Scientist: The target is the OmpA-like domain-containing protein from Chryseobacterium ginsenosidimutans.

Target sequence: MNVGEASQIASLAKGIDKKDPTLLDKEKWFTIENLYFETDSEKLKPGSEAQLDNIAKLLTAYPTLKLKLGGYTDNTGNEESNKTLSNLRAQSAKLYLMNLGIAADRIEAEGYGSQFPVCAENDTDECKAQNRRIAVRVLSW

Starting nanobody, numbered sequentially along the chain: QVQLQESGGGLVQAGGSLRLSCAASGNILSISAVGWYRQAPGKEREFVAAIFSRGGTLYADSVKGRFTISRDNAKNTVYLQMNSLKPEDTAVYYCASTSVPYWGQGTQVTVSS

The predicted pose of the binder on its target:
């Protein structure tokens, strides 16, 4: 039994190990949980890198795996600014993986701003926190 | 509060070079990262390159090996050196940061064949 492995990244890893073909669905995204950024910054808060380290291990274990990182914001602020913020955060996560040795051509990154909320109300701090995220999907393996 | 202003665009023949500038109105070290983006008519804005506060850089696959992003802290400016330009590089180029909440006017780059 996987201790402490209820995360969406753990589910992604199981799907890759089983070669689950539904992972190639362009709408199948996995949130990188507990990934937090400094205010108005692409810099990760200390201690929030664990799931990126797990993604790097996954990419290392499966050398043909290619992933896409999507950045998202809550609904506060200007939409074009939100696309920029989310893009630079997704690119920062890509840079982190590259610094761990992952080739750049295995990671795509894009910012989506506030376009695809996972929590539709977006009017409470809890809902906004869920929408401020980086998610990952499989491009190929 | 830092503001960013793009300049350096123009008309250039395919194979030529241009250097774009992203000038900060305040201390650029207070900006966490600066990215260059571009938008061609009728297309979505796309990522071109970024330079991060600790000096790491990233490039879109379409520009890798041809474009170089750099920062001059003394001049409060980020540069995008664009070499071996192609007609596909024609776009309005914008710089932006996580710390700056808006797009500027951009600078037009036009590459003729």
């Amino acid at each position: 039994m996987n201790v402490g492995e209820a995360s969406q990244i753990a589910s992604l890893a199981k799907g890759i190990d089983k070669k689950d073909p539904t992972l190639l669905d362009k709408e199948k995204w996995f949130t990188i949980e507990n990934l937090y950024f400094e205010t108005d910054s692409e810099k990760l808060k200390p201690g929030s890198e664990a799931q990126l380290d797990n993604i790097a291990k996954l990419l290392t274990a499966y050398p043909t795996l290619k992933l896409k990182l999507g950045g998202y914001t809550d609904n506060t602020g200007n939409e074009e600014s939100n696309k920029t913020l989310s893009n630079l955060r997704a690119q920062s996560a890509k840079l982190y993986l590259m610094n761990l040795g992952i080739a750049a051509d295995r990671i795509e990154a894009e910012g989506y701003g506030s376009q695809f909320p996972v929590c539709a109300e977006n009017d409470t701090d809890e809902c906004k926190a869920q929408n401020r995220r980086i998610a990952v999907r499989v491009l190929s393996w | 509060q830092v503001q960013l202003q793009e300049s350096g665009g123009g008309l250039v023949q395919a194979g030529g070079s241009l250097r774009l500038s992203c000038a900060a109105s305040g201390n650029i070290l207070s900006i966490s990262a600066v990215g260059w983006y571009r938008q061609a008519p009728g297309k979505e804005r796309e990522f071109v390159a970024a330079i991060f506060s600790r000096g790491g850089t990233l490039y879109a696959d379409s520009v890798k090996g041809r474009f170089t992003i750099s920062r001059d802290n003394a001049k409060n400016t980020v540069y995008l050196q664009m070499n071996s330009l192609k007609p596909e590089d024609t776009a309005v180029y914008y710089c932006a940061s996580t710390s700056v909440p808006y797009w500027g006017q951009g600078t037009q780059v036009t590459v003729s064949s």

The structures and binding outcomes are all computational predictions, not measurements.

What happens with A33N+T57W, in the binder's CDR1 and CDR2?

Colleague: Predicted binding is reduced. The binder's Ala33 rests against target Glu42 and hydrogen-bonds to it through the backbone, while binder Thr57 only grazes target Leu95. Both replacements are larger, and the mutant has no reliable bound structure, so I can't say which is responsible. The starting design remains the reference, our best so far.

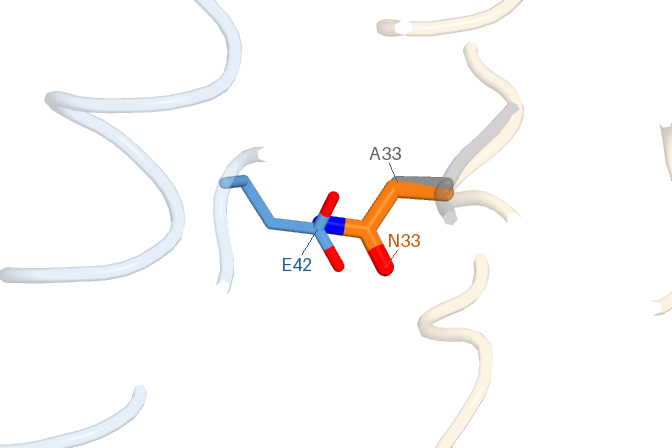
Close-up of A33N near target Glu42, with the old side chain gray, the new one orange and target residues blue. Only one of the repeated predictions is pictured each time, with dashes for its possible hydrogen bonds; a bond that most other predictions lack is treated as absent in the text.

Scientist: And L58W+T98K, in CDR2 and CDR3?

Colleague: That pair is predicted to be harmful. Binder Leu58 lies against the target's helical residues Gln91, Lys94, Leu95 and Met98. Binder Thr98 hydrogen-bonds to the backbone of target Asp40 and contacts Ser41, Glu42, Leu85 and Leu88. A bulky ring or a long charged chain could disturb these fits, but the mutant's placement is uncertain and the effects can't be separated.

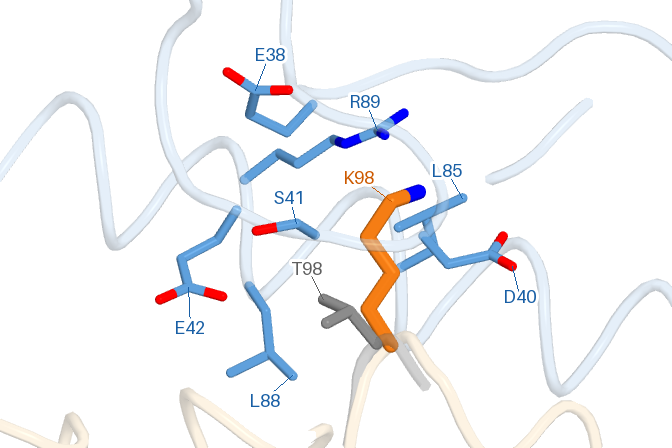
Close-up of T98K with target Asp40, Glu42, Leu85 and Leu88.

Scientist: What about A33D on its own?

Colleague: The modelled interaction gets weaker, with no dependable binding arrangement. Aspartate puts a negative charge where alanine touches target Glu42, so repulsion is plausible, though the added size alone could be enough.

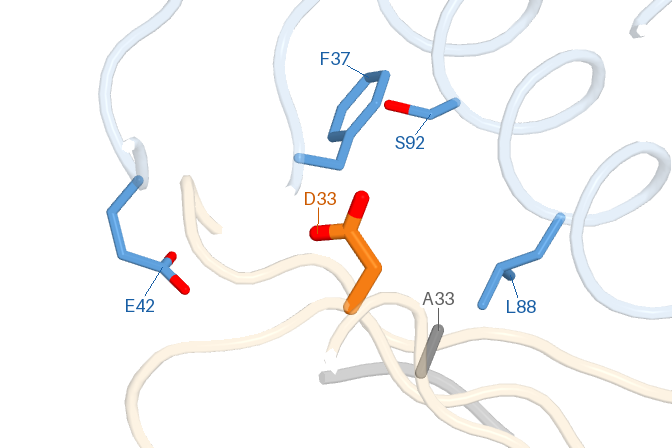
Close-up of A33D with target Glu42, Leu88 and Ser92.

Scientist: How does T98M fare?

Colleague: It is computed to be unfavorable. Methionine might seem suited to target Leu85 and Leu88, but it is longer than threonine and has no hydroxyl for hydrogen bonding. No convincing complex emerges, so I can only infer that a short side chain fits better between those leucines and the Asp40 loop.

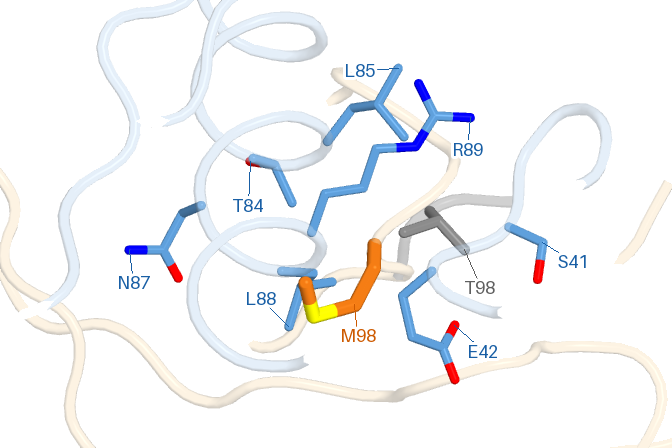
Close-up of T98M with target Glu42, Leu85 and Leu88.

Scientist: Does L58F make a difference?

Colleague: It is predicted to diminish binding, and the nanobody no longer docks with any certainty. Phenylalanine is still hydrophobic, so shape is the likelier issue. A flat, rigid ring may not settle against target Leu95 and Met98 as branched leucine does.

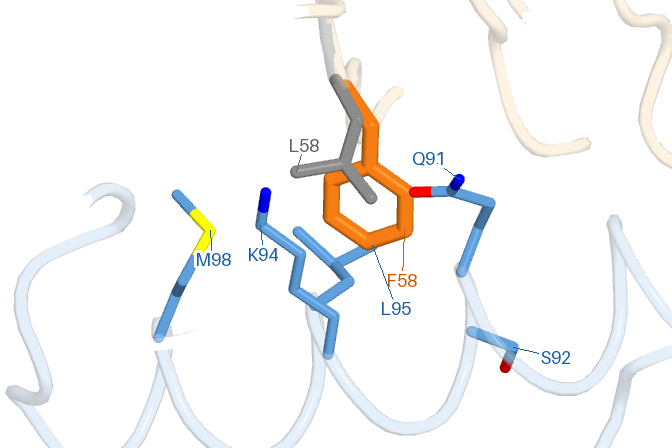
Close-up of L58F with target Gln91, Lys94, Leu95 and Met98.

Scientist: What does I28T+I31N do in CDR1?

Colleague: Predicted binding is improved, and this mutant becomes the reference. Neither position keeps a consistent contact with the target, before or after. Elsewhere, binder Ser53 gains a backbone hydrogen bond to target Glu42, while the backbone bond from Ala33 to Glu42 and Thr98's bond to target Asp40 disappear. Replacing these hydrophobic residues with polar ones may alter how the loops sit, but the contacts don't establish that, and neither change can be credited alone.

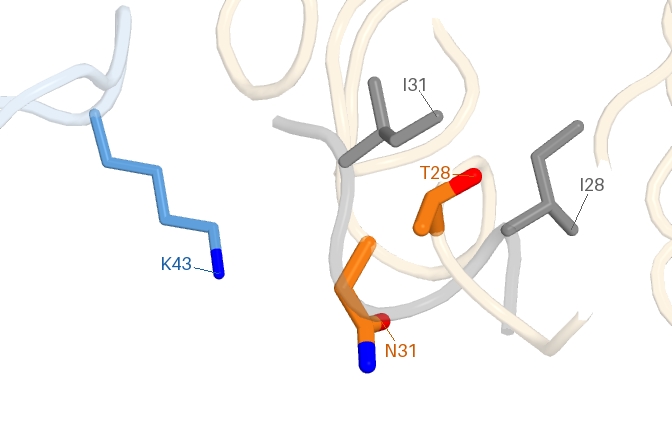
Close-up of I28T+I31N with target Lys43.

Scientist: With those carried forward, what about A33S?

Colleague: The modelled interaction gets much weaker. In this reference, the Ala33 methyl group nestles against target Glu42 and Leu88. Serine adds only a hydroxyl, yet the binder loses its well-defined placement. Perhaps the spot is too tight, or it buries a polar group without giving it a partner.

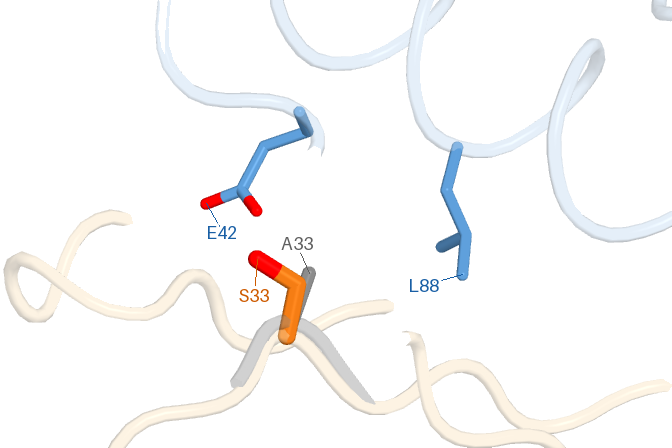
Close-up of A33S with target Glu42 and Leu88.

Scientist: What is the outcome for F52W, in CDR2?

Colleague: It is predicted to be very harmful. Binder Phe52 sits between the target's Glu42 loop and the helix bearing Gln91, Ser92 and Leu95, touching each of those residues. Tryptophan's larger ring system may not fit there, although the mutant gives no trustworthy structure to confirm a clash.

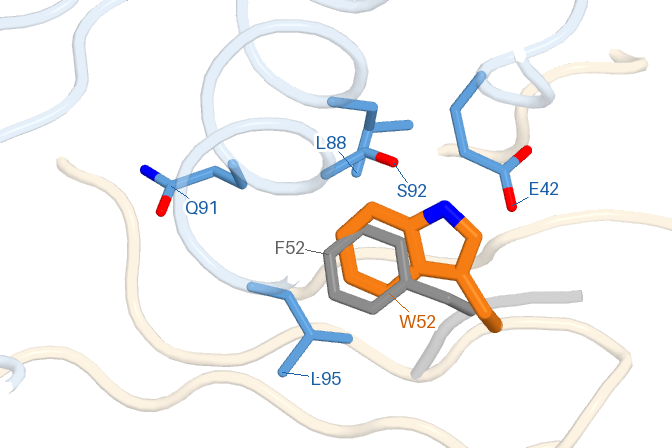
Close-up of F52W with target Glu42, Gln91, Ser92 and Leu95.

Scientist: And a positive charge at position 33, with A33K?

Colleague: Predicted binding is sharply reduced. Lysine could in principle pair with target Glu42, but no stable arrangement is predicted. Its long chain probably can't be housed where a methyl group meets Glu42 and Leu88. An opposite charge nearby is little use without room to reach it.

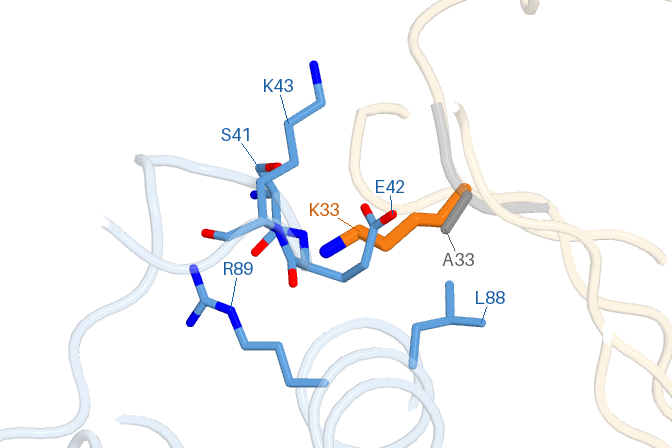
Close-up of A33K with target Glu42, Lys43 and Leu88.

Scientist: How about G35L, further along CDR1?

Colleague: That is computed to be strongly unfavorable. Binder Gly35 makes only glancing contact with target Leu88, which could look like a gap to fill. With leucine, however, the bound position becomes unclear. The absence of a side chain may be what lets the target helix come close.

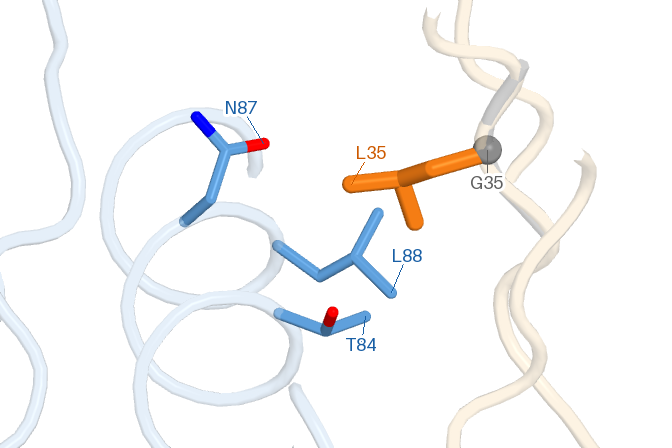
Close-up of G35L with target Thr84, Asn87 and Leu88.

Scientist: What comes of F52R?

Colleague: It is predicted to diminish binding greatly, leaving no credible docked structure. Arginine might reach target Glu42, but it replaces the nonpolar surface that phenylalanine presents to Leu95. Burying a charge there probably costs more than a salt bridge would return.

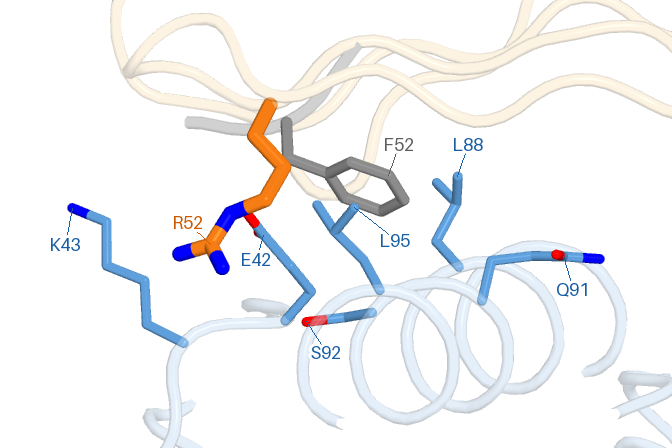
Close-up of F52R with target Glu42, Gln91, Ser92 and Leu95.

Scientist: Is F52K any different?

Colleague: The modelled interaction again gets far weaker, and the complex is poorly defined. Lysine is slimmer than arginine but also long and charged. Together they suggest that this site prefers hydrophobic contact, despite the neighboring target Glu42.

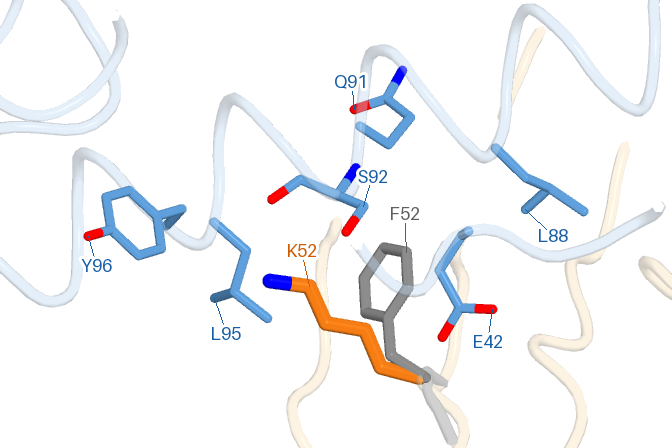
Close-up of F52K with target Glu42, Leu88, Ser92 and Leu95.

Scientist: What does A33E do?

Colleague: Predicted binding is severely reduced, with no settled placement. Glutamate brings both bulk and a like charge up to target Glu42. Since serine and lysine also fare badly, repulsion can't explain this position by itself. A need for something tiny and nonpolar fits all the changes tried here.

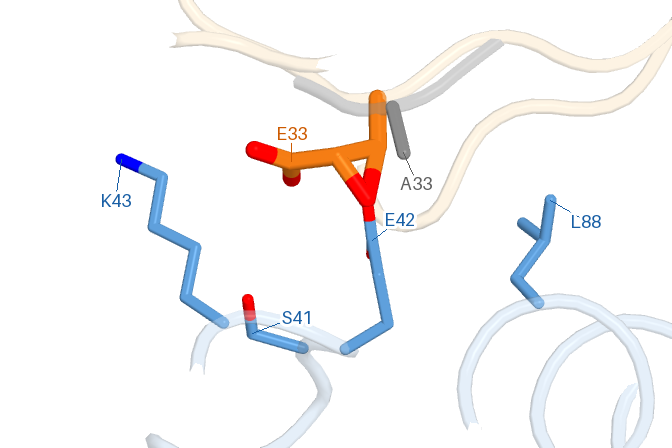
Close-up of A33E with target Glu42, Lys43 and Leu88.

Scientist: And L58Y?

Colleague: It is predicted to be highly harmful. Tyrosine's hydroxyl could in theory bond with target Gln91 or Lys94, but no reliable complex forms to replace leucine's contacts with them, Leu95 and Met98. As with phenylalanine, I infer that an aromatic ring is the wrong shape for this patch of helix.

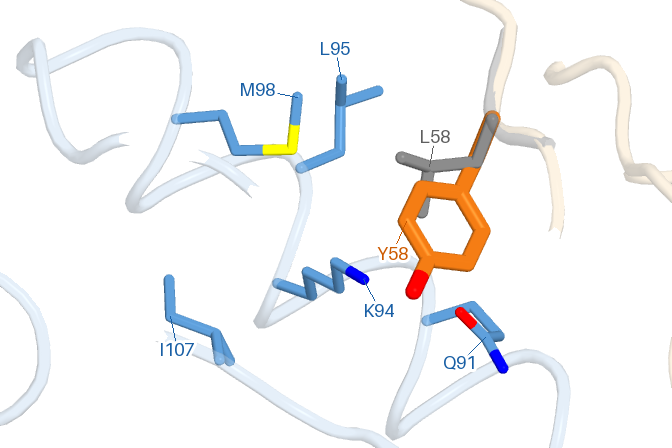
Close-up of L58Y with target Gln91, Lys94, Leu95 and Met98.

Scientist: How does S97W turn out, in CDR3?

Colleague: The change is computed to be very unfavorable. Binder Ser97 just brushes target Leu88, and with tryptophan the docking becomes uncertain. As at Gly35, a light contact need not mean spare room. The ring may crowd Leu88 or distort the binder's own loop.

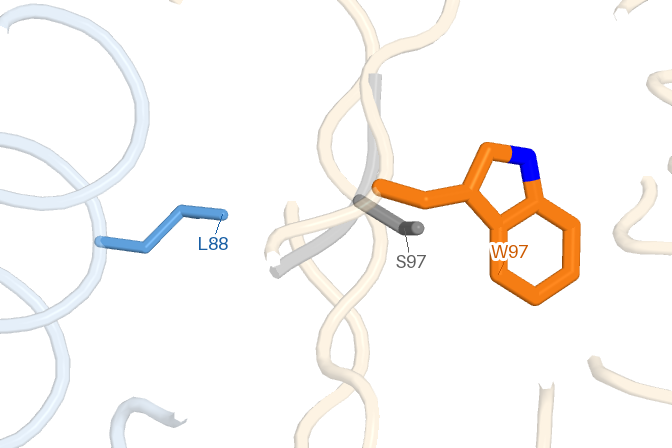
Close-up of S97W with target Leu88.

Scientist: What about P101Q, in the same loop?

Colleague: It is predicted to boost binding, so it joins I28T+I31N in the reference. Binder Pro101 lies against target Ser81 and Thr84, with a backbone hydrogen bond to Ser81. Glutamine gives these up and only skims target Asn78 and Ser81, while binder Ser53 gains contact with target Lys43. The local contacts don't explain the gain. Removing proline's backbone constraint may let the nanobody seat itself differently.

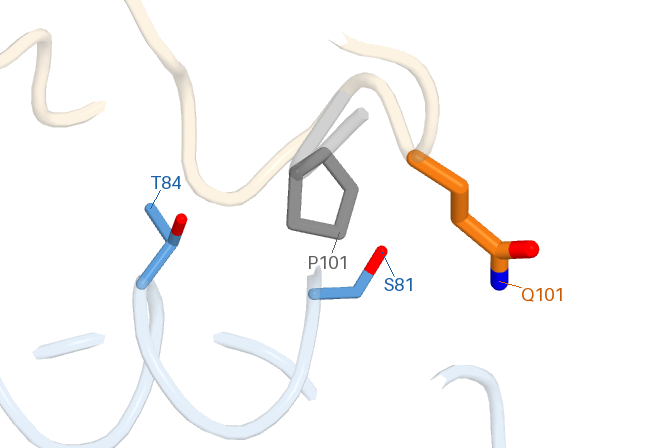
Close-up of P101Q with target Ser81 and Thr84.

Scientist: What happens with S53Q, in CDR2?

Colleague: The modelled interaction gets dramatically weaker. Binder Ser53 hydrogen-bonds to target Glu42 through both backbone and side chain, and rests against Lys43. Glutamine can donate hydrogen bonds too, but the mutant has no clear binding mode. Its polar group probably sits too far out to reproduce serine's close fit.

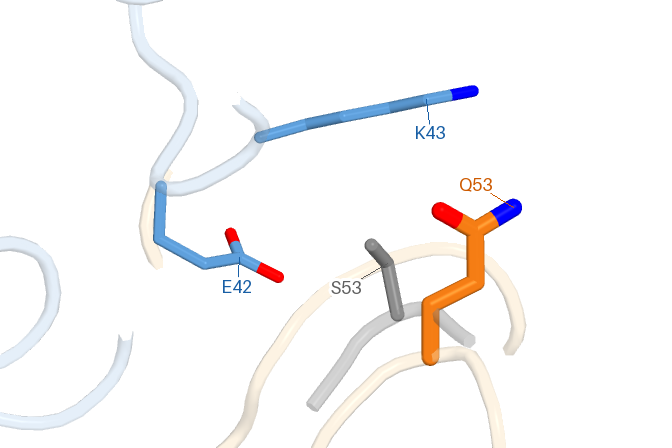
Close-up of S53Q with target Glu42 and Lys43.

Scientist: And F52L?

Colleague: Predicted binding is greatly improved, and this mutant becomes the reference. Leucine keeps phenylalanine's contacts with target Glu42, Ser92 and Leu95 but drops Gln91. Relative to the preceding reference, binder Ala33 regains contact with target Leu88, and binder Leu58 regains Leu95 while losing Met98. A smaller hydrophobic residue may let the surfaces close more snugly. That would also fit the predicted losses with bulky tryptophan and charged arginine and lysine.

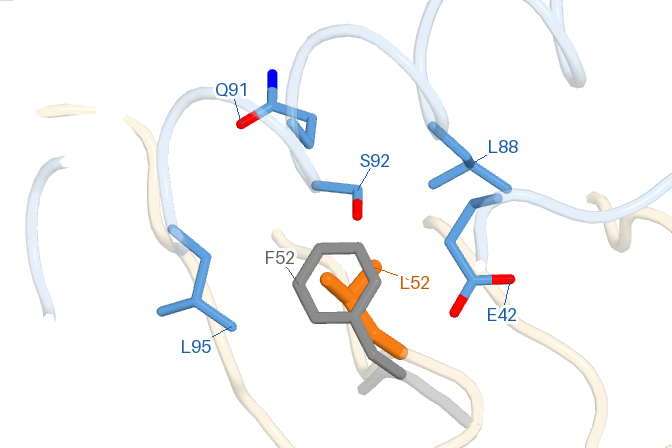
Close-up of F52L with target Glu42, Ser92 and Leu95.

Scientist: Which design is best overall?

Colleague: The one carrying I28T+I31N+F52L+P101Q. Its predicted binding is far better than the starting design's, and its interface is modelled with confidence.

Final sequence: QVQLQESGGGLVQAGGSLRLSCAASGNTLSNSAVGWYRQAPGKEREFVAAILSRGGTLYADSVKGRFTISRDNAKNTVYLQMNSLKPEDTAVYYCASTSVQYWGQGTQVTVSS

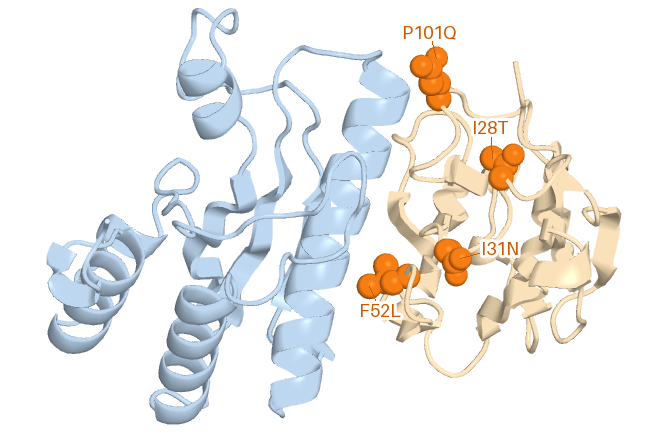
The whole final complex, with the target pale blue, the binder pale orange and the side chains that differ from the start as orange spheres.

Scientist: So what does this target want from a binder?

Colleague: The predictions favor a close fit of modest side chains against the target's Glu42 loop and the neighboring helix. On the binder, that means tiny, nonpolar Ala33 against target Glu42 and Leu88, and short, polar Ser53 hydrogen-bonding to Glu42. Branched, hydrophobic Leu52 and Leu58 flank target Leu95, and compact Thr98 meets Leu88.

The binder's framework contributes too, though no mutant tests it. Tyr37 hydrogen-bonds to target Asn87, Trp103 hydrogen-bonds to Thr84, and Phe47 lies against Gln91. In CDR3, Ala96 and Tyr102 touch target Thr84 and Asn78, also untested. Away from the main contacts, the predictions favor Thr28 and Asn31 as a pair, and glutamine over proline at 101.

They argue against larger or polar residues at binder position 33, charge or extra bulk at 52, aromatic rings at 58, long side chains at 53 and 98, and filling the apparent gaps at 35 and 97. In particular, placing a positive charge at 33 or 52 to reach target Glu42 is predicted to weaken binding.